Q: The target is a GNAT-family acetyltransferase from Devosia, with this sequence: MGGVLRLRKHLSGPLLAPAWPAGVRLLPVSTVAPEALHAILETAYANGFGSVPAFADWWLSITSDEEYDPALVFIAADETDQPIGLALCWTGGFIKDIAVSQPWRGKGIGESLLHAVFAAFKHRGLEHVDLKVMAANAPAICLYHRVGMVEVAL

The starting design is an 87-residue minibinder: DDEEDEDDSPEVRAFKRALRRIRKELVEEYRKELLREARARNDELDSEQIEAIKVEVLAYQAMLKAEQSRLLLARFGVDDDDDSSDQ

The predicted pose of the binder on its target:
């Protein structure tokens, strides 16, 4: 029951396009204060599983990683350009973090972020995209299964 | 994240992977050292200070990449600097 699962999306088949709720769109990371992205992750982990380093440690670690690419930071924002969701990915085909702020959960934003991620990696020629998730996180696992991710060996 | 060109021999691919892992570890330790030194002078870092540290870390990474390319050439005769615009 405890433990971590590795899930994989195979990109060889047809992919669904993102379907954003009204007023929600993607923003480039260059247009967003990185503190706002950190806040989404801090809130997502506040009562849950895991932790986020302090902002400076976190942002330096992310932006100085060899697999960092600003085009693989997916930011969902509301009609006032407030960030409300994030998928942070490594160039090798890994979703490092994905989170939707609590007021916006249950509206399909997480699913749409995943479809945007899958499309981006397929365009780059990757055969699959992976993530890790705690086995106890049933809502997240349900979402990942719904978008076509399957369990693989750790 | 250590996949290489299919033209490389298994030995060259393994060596490239080892070099990348070593580089990642060295860069991580350097980043931590720079943060530690900056915090010894200030309890909080502003965005300008964070950006300056990032520039230093990326410069160190580039230096390590150059050194590792020279090691590959010396050991296997493999040229790993072909990401220039002359190709």
């Amino acid at each position: 029951m405890g433990g971590v699962l590795r899930l994989r999306k195979h990109l060889s088949g047809p992919l669904l396009a993102p379907a954003w709720p009204a007023g929600v769109r993607l923003l480039p990371v260059s247009t967003v204060a990185p503190e706002a992205l950190h806040a989404i992750l801090e809130t997502a982990y506040a009562n849950g599983f895991g932790s986020v380093p302090a902002f400076a440690d976190w942002w330096l670690s992310i932006t100085s990683d060899e697999e960092y690419d600003p085009a693989l930071v997916f930011i969902a924002a509301d009609e006032t350009d407030q960030p409300i969701g994030l998928a942070l990915c490594w160039t090798g085909g890994f979703i490092k973090d994905i989170a939707v702020s609590q007021p916006w959960r249950g509206k399909g934003i997480g699913e749409s972020l995943l479809h945007a991620v899958f499309a981006a990696f397929k365009h780059r020629g990757l055969e699959h995209v992976d993530l890790k998730v705690m086995a106890a996180n049933a809502p997240a696992i349900c979402l990942y299964h719904r978008v076509g991710m399957v369990e693989v060996a750790l | 994240d250590d996949e290489e060109d299919e033209d490389d021999s298994p030995e060259v691919r393994a060596f490239k992977r080892a070099l990348r892992r070593i580089r990642k570890e060295l860069v991580e330790e350097y980043r931590k050292e720079l943060l530690r030194e900056a915090r010894a002078r200030n309890d909080e870092l502003d965005s300008e200070q964070i950006e300056a540290i990032k520039v230093e870390v990326l410069a160190y990474q580039a230096m390590l990449k150059a050194e590792q390319s020279r090691l590959l050439l010396a050991r296997f005769g493999v040229d790993d600097d072909d990401d220039s615009s002359d190709q």

How does it sit?

A: All structures and binding effects here are computed, not measured. Two binder helices lie against a target helix and the acidic loop after it. From the first, Arg23, Lys24 and Arg39 form salt bridges with target Glu66, Glu67 and Asp57, respectively, while Arg31 and Leu35 rest on target Leu60. From the second, Ile50 and Ile53 also meet Leu60, while Lys54, Val57, Leu58 and Gln61 line the target's Thr63, Ser64 and Glu66.

Q: What does D2P/S85L do to the binder?

A: It is predicted to bind far more tightly and becomes the template, the design that further mutations build on. Neither terminal loop position touches the target steadily, before or after. Binder Lys54 moves from target Thr63 to Leu60, but that hardly explains the gain.

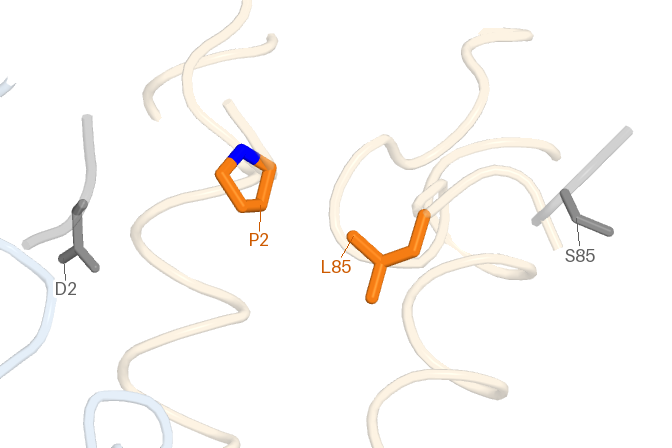
D2P/S85L, with old side chains gray and new ones orange; target residues, blue in close-ups, are too distant to appear. Here and below, any dashes link polar atoms that lie close in one sampled model; the text counts only contacts that most of the models share.

Q: What about R31M/L35A?

A: The calculation strongly disfavors it. Both first-helix residues packed against target Leu60, and now no reliable pose emerges. Losing a positive charge beside an acidic surface could be responsible, as could shrinking a hydrophobic side chain.

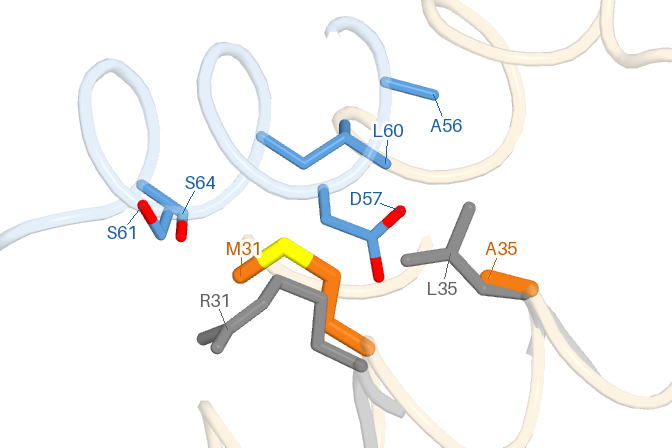
R31M/L35A overlaid on the template's pose, near target Asp57, Leu60 and Ser61.

Q: And S47R?

A: Predicted binding is much weaker. Ser47, in the binder's second helix, had no stable contact to lose, so contacts don't explain why this design cannot be placed confidently.

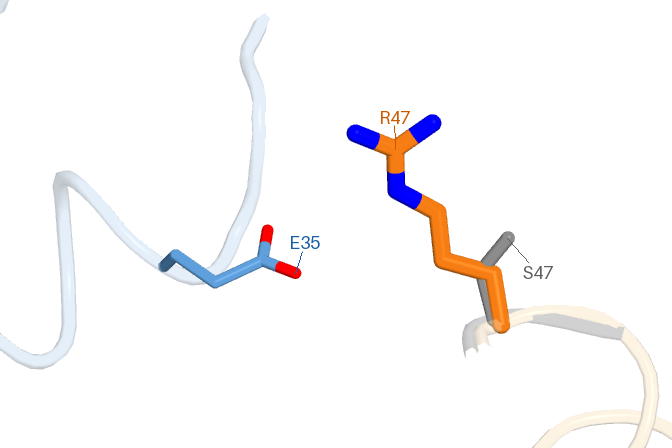
S47R overlaid on the template's pose, near target Glu35.

Q: How does Q61R fare?

A: It is heavily disfavored. Gln61, in the binder's second helix, hydrogen-bonds to the backbone of target Ser64 and leans on Glu66. Arginine seems a reasonable partner for both, yet on this template the pose becomes uncertain.

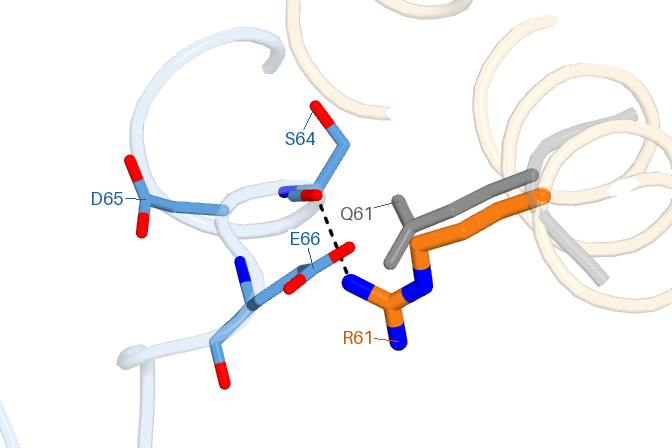
Q61R beside target Ser64, Asp65 and Glu66.

Q: What happens with R39N/K65R?

A: This design is predicted to bind far more weakly, with no dependable pose. Binder Lys65 only grazed target Glu66, whereas Arg39 paired with Asp57. Short, neutral asparagine cannot make that salt bridge, which is the likelier cause.

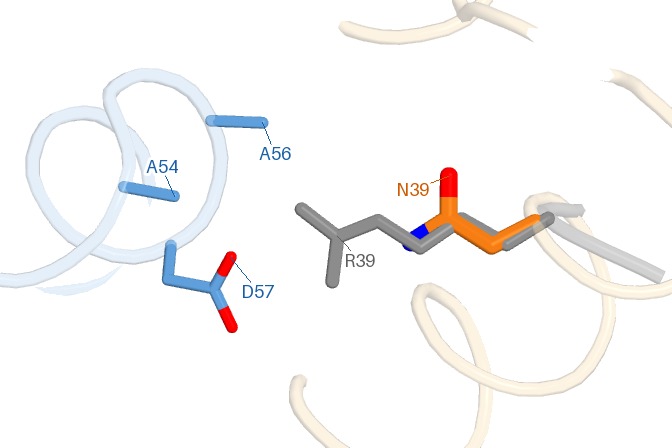
R39N overlaid on the template's pose, near target Ala54, Ala56 and Asp57.

Q: What does E3R do?

A: The calculation favors it, and it joins the template. This loop position stays clear of the target, though binder Lys65 now packs on target Glu66. Reducing the binder's negative charge may suit the acidic site.

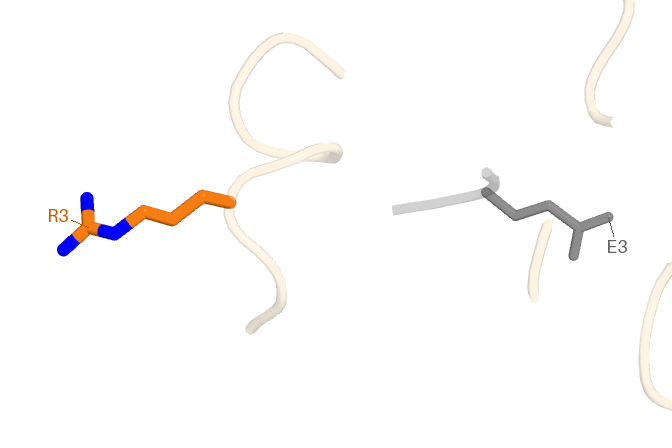
E3R, with no target residue close enough to draw.

Q: How about L35I/S47R?

A: Tighter binding is predicted, and both mutations are kept. Binder Ile35 retains leucine's packing on target Asp57 and Leu60, Arg47 gains a salt bridge to target Glu35, and binder Leu45 settles against target Ala56. The bridge plausibly helps, but S47R alone was disfavored earlier, so any benefit seems to depend on L35I, E3R or both.

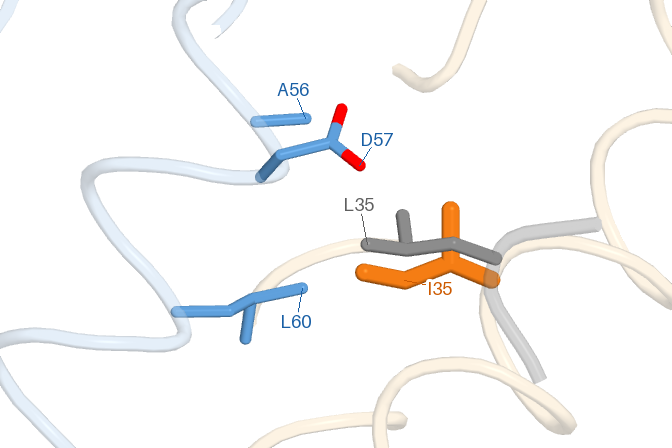
L35I beside target Ala56, Asp57 and Leu60.

Q: And I53Q/Q61G?

A: It is strongly disfavored and has no trustworthy pose. A polar side chain replaces the isoleucine against target Leu60, while glycine removes the side chain reaching Ser64 and Glu66 and may loosen the binder's helix. Either could account for the loss.

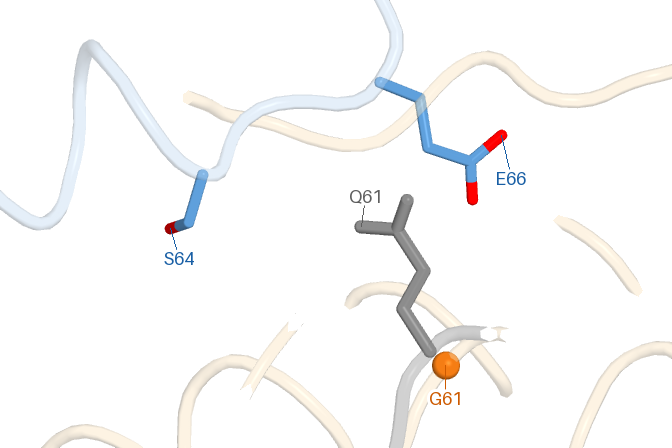
Q61G overlaid on the template's pose, near target Ser64 and Glu66.

Q: What comes of R47Y/I53K/L58F?

A: Much weaker binding is predicted. Binder Tyr47 trades the salt bridge for a hydrogen bond to target Glu35 and packing on Pro34, Glu35 and Phe55. Binder Lys53 still meets target Leu60, putting a charge near a hydrophobic residue, and Phe58 still meets Ser64. The pose shifts, however, costing binder Ile50 its contact with target Phe55 and Gln61 its backbone hydrogen bond.

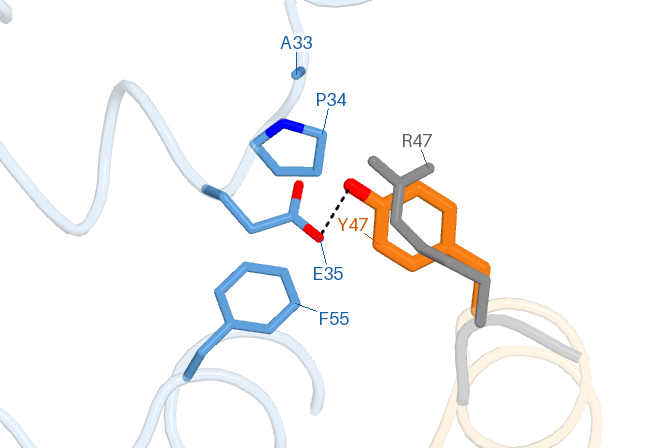
R47Y beside target Ala33, Pro34, Glu35 and Phe55.

Q: What about A18Q?

A: Predicted binding is about the same, so the template stays. Neither side chain at this first-helix position engages the target. A contact appears between binder Pro2 and target Gly92, without evident benefit.

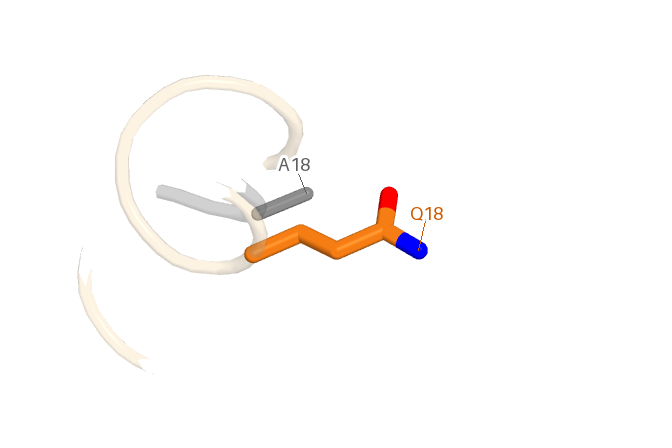
A18Q, with no target residue in range.

Q: How does R23K/L45I/K65G do?

A: The calculation disfavors it by a wide margin. Binder Lys23 keeps the salt bridge to target Glu66, and Ile45 keeps the packing on Ala56. Gly65 loses only a faint touch on Glu66, so contacts explain little; glycine may destabilize the binder's second helix.

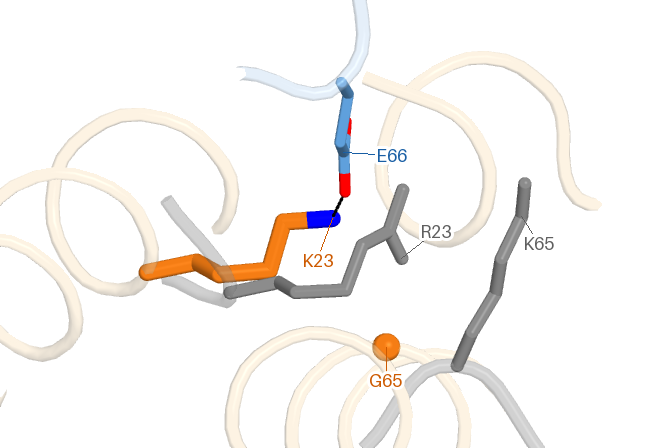
R23K/K65G beside target Glu66.

Q: And R39Y?

A: It is predicted to bind more weakly. Tyrosine gives up the salt bridge with target Asp57 and merely brushes Ala56, which binder Leu45 no longer packs against. Binder Arg31 takes over the pairing with Asp57, perhaps cushioning the loss.

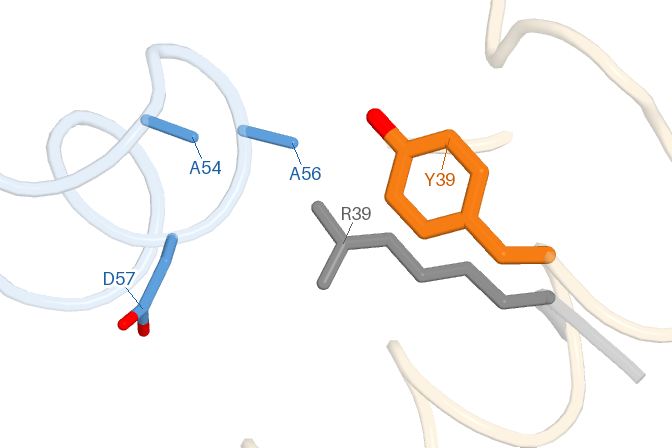
R39Y beside target Ala54, Ala56 and Asp57.

Q: What happens with R47N/Q61K?

A: This pair is sharply disfavored, leaving the pose unresolved. Asparagine cannot keep the salt bridge to target Glu35, and lysine may not reproduce glutamine's hydrogen bond to the Ser64 backbone. Their effects cannot be separated.

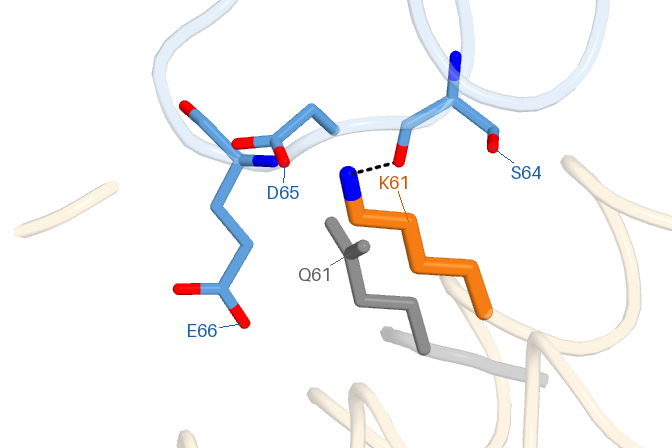
Q61K beside target Ser64, Asp65 and Glu66.

Q: What does E48A/K54L/Q61R do?

A: It is predicted to bind more tightly and becomes the template. Binder Lys54 only skimmed target Leu60 and Thr63; leucine packs on both and on Ser64, which binder Val57 releases. Arg61 preserves glutamine's contacts with target Ser64 and Glu66, and E48A removes a negative charge that had no steady partner. Better hydrophobic packing may explain the gain, though no mutation is isolated here. Q61R, disfavored alone earlier, apparently depends on its surroundings.

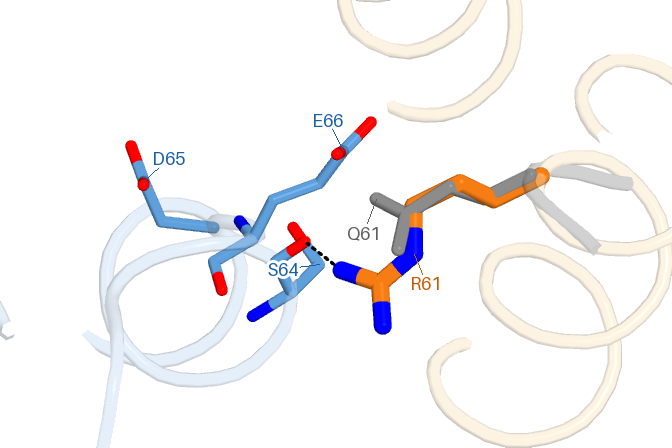
Q61R beside target Ser64, Asp65 and Glu66.

Q: How about L45P?

A: Predicted binding becomes far weaker, and no clear pose remains. Binder Leu45 was only lightly touching target Ala56, so the cause may be proline constraining the loop between the binder's helices.

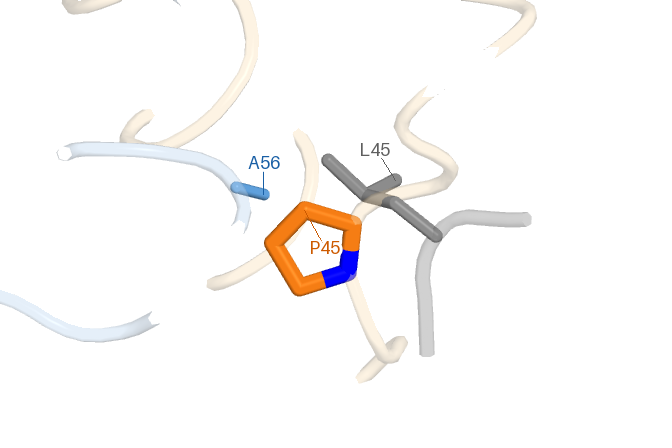
L45P overlaid on the template's pose, near target Ala56.

Q: And D1G/F76Y?

A: The calculation is essentially indifferent, and neither is kept. These positions, at the binder's N-terminus and in its second helix, make no lasting target contact before or after.

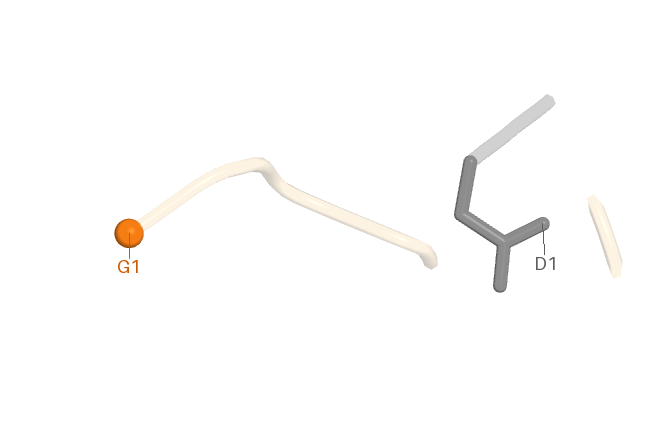
D1G, with no target residue nearby.

Q: What about Y60F?

A: Predicted binding holds level, as does the template. This second-helix ring has no steady target contact, with or without its hydroxyl.

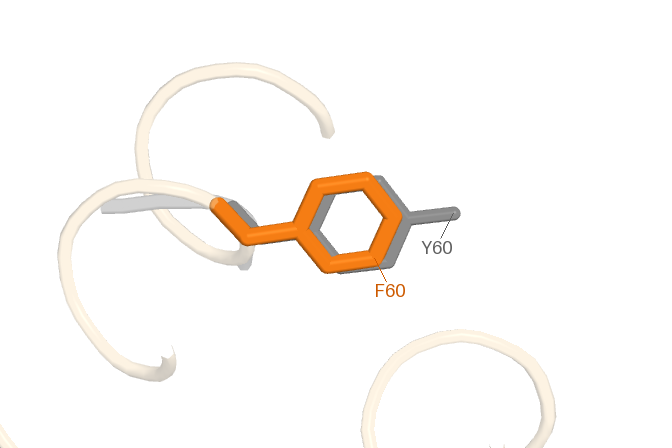
Y60F, with no target residue close enough to show.

Q: How does R36A/E56K/D86A fare?

A: It is neither favored nor disfavored, and is not adopted. Binder helix positions 36 and 56 stay off the interface, and Ala86 loses only a glancing contact with target Glu67. Making the binder less negative evidently doesn't always help.

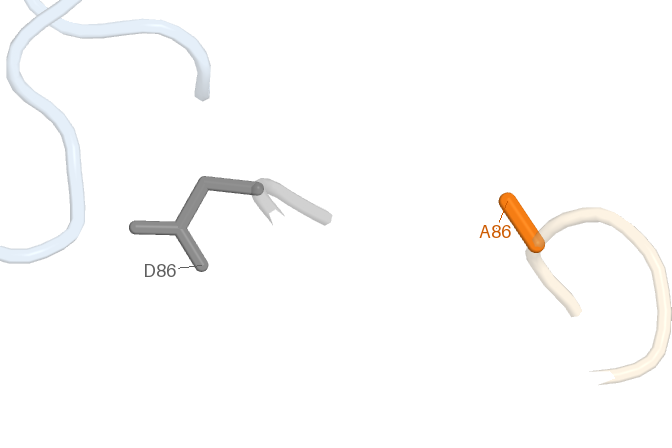
D86A, with no target residue drawn.

Q: Which design is best overall?

A: The one carrying D2P/E3R/L35I/S47R/E48A/K54L/Q61R/S85L, which has a confidently modelled interface and is predicted to bind far more tightly than the start: DPREDEDDSPEVRAFKRALRRIRKELVEEYRKELIREARARNDELDRAQIEAILVEVLAYRAMLKAEQSRLLLARFGVDDDDDSLDQ

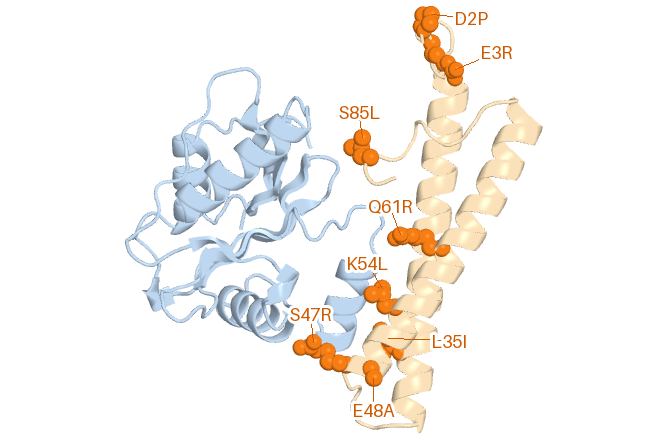
The final complex, with the target pale blue, the binder pale orange and mutated side chains as orange spheres.

Q: What does this target want from a binder?

A: The predictions favor a hydrophobic core edged with positive charge. Binder Ile35, Ile50, Ile53 and Leu54, together with Arg31, surround target Leu60, and Leu58 covers Ser64. Binder Arg23, Arg39 and Arg47 pair with target Glu66, Asp57 and Glu35, respectively. Position 61 suits a long hydrogen-bond donor reaching the target's Ser64 backbone, either glutamine or arginine. Arginine at 47 or 61 is favored only alongside other mutations.

The predictions argue against replacing Arg39 with a neutral residue or putting proline at 45. Less certainly, since these came in combinations, they disfavor polar residues at 53, alanine at 35, glycine at 61 or 65, and losing arginine at 31 or 47. Most mutations away from the interface change little, but some near the termini are favored for reasons the contacts leave unclear.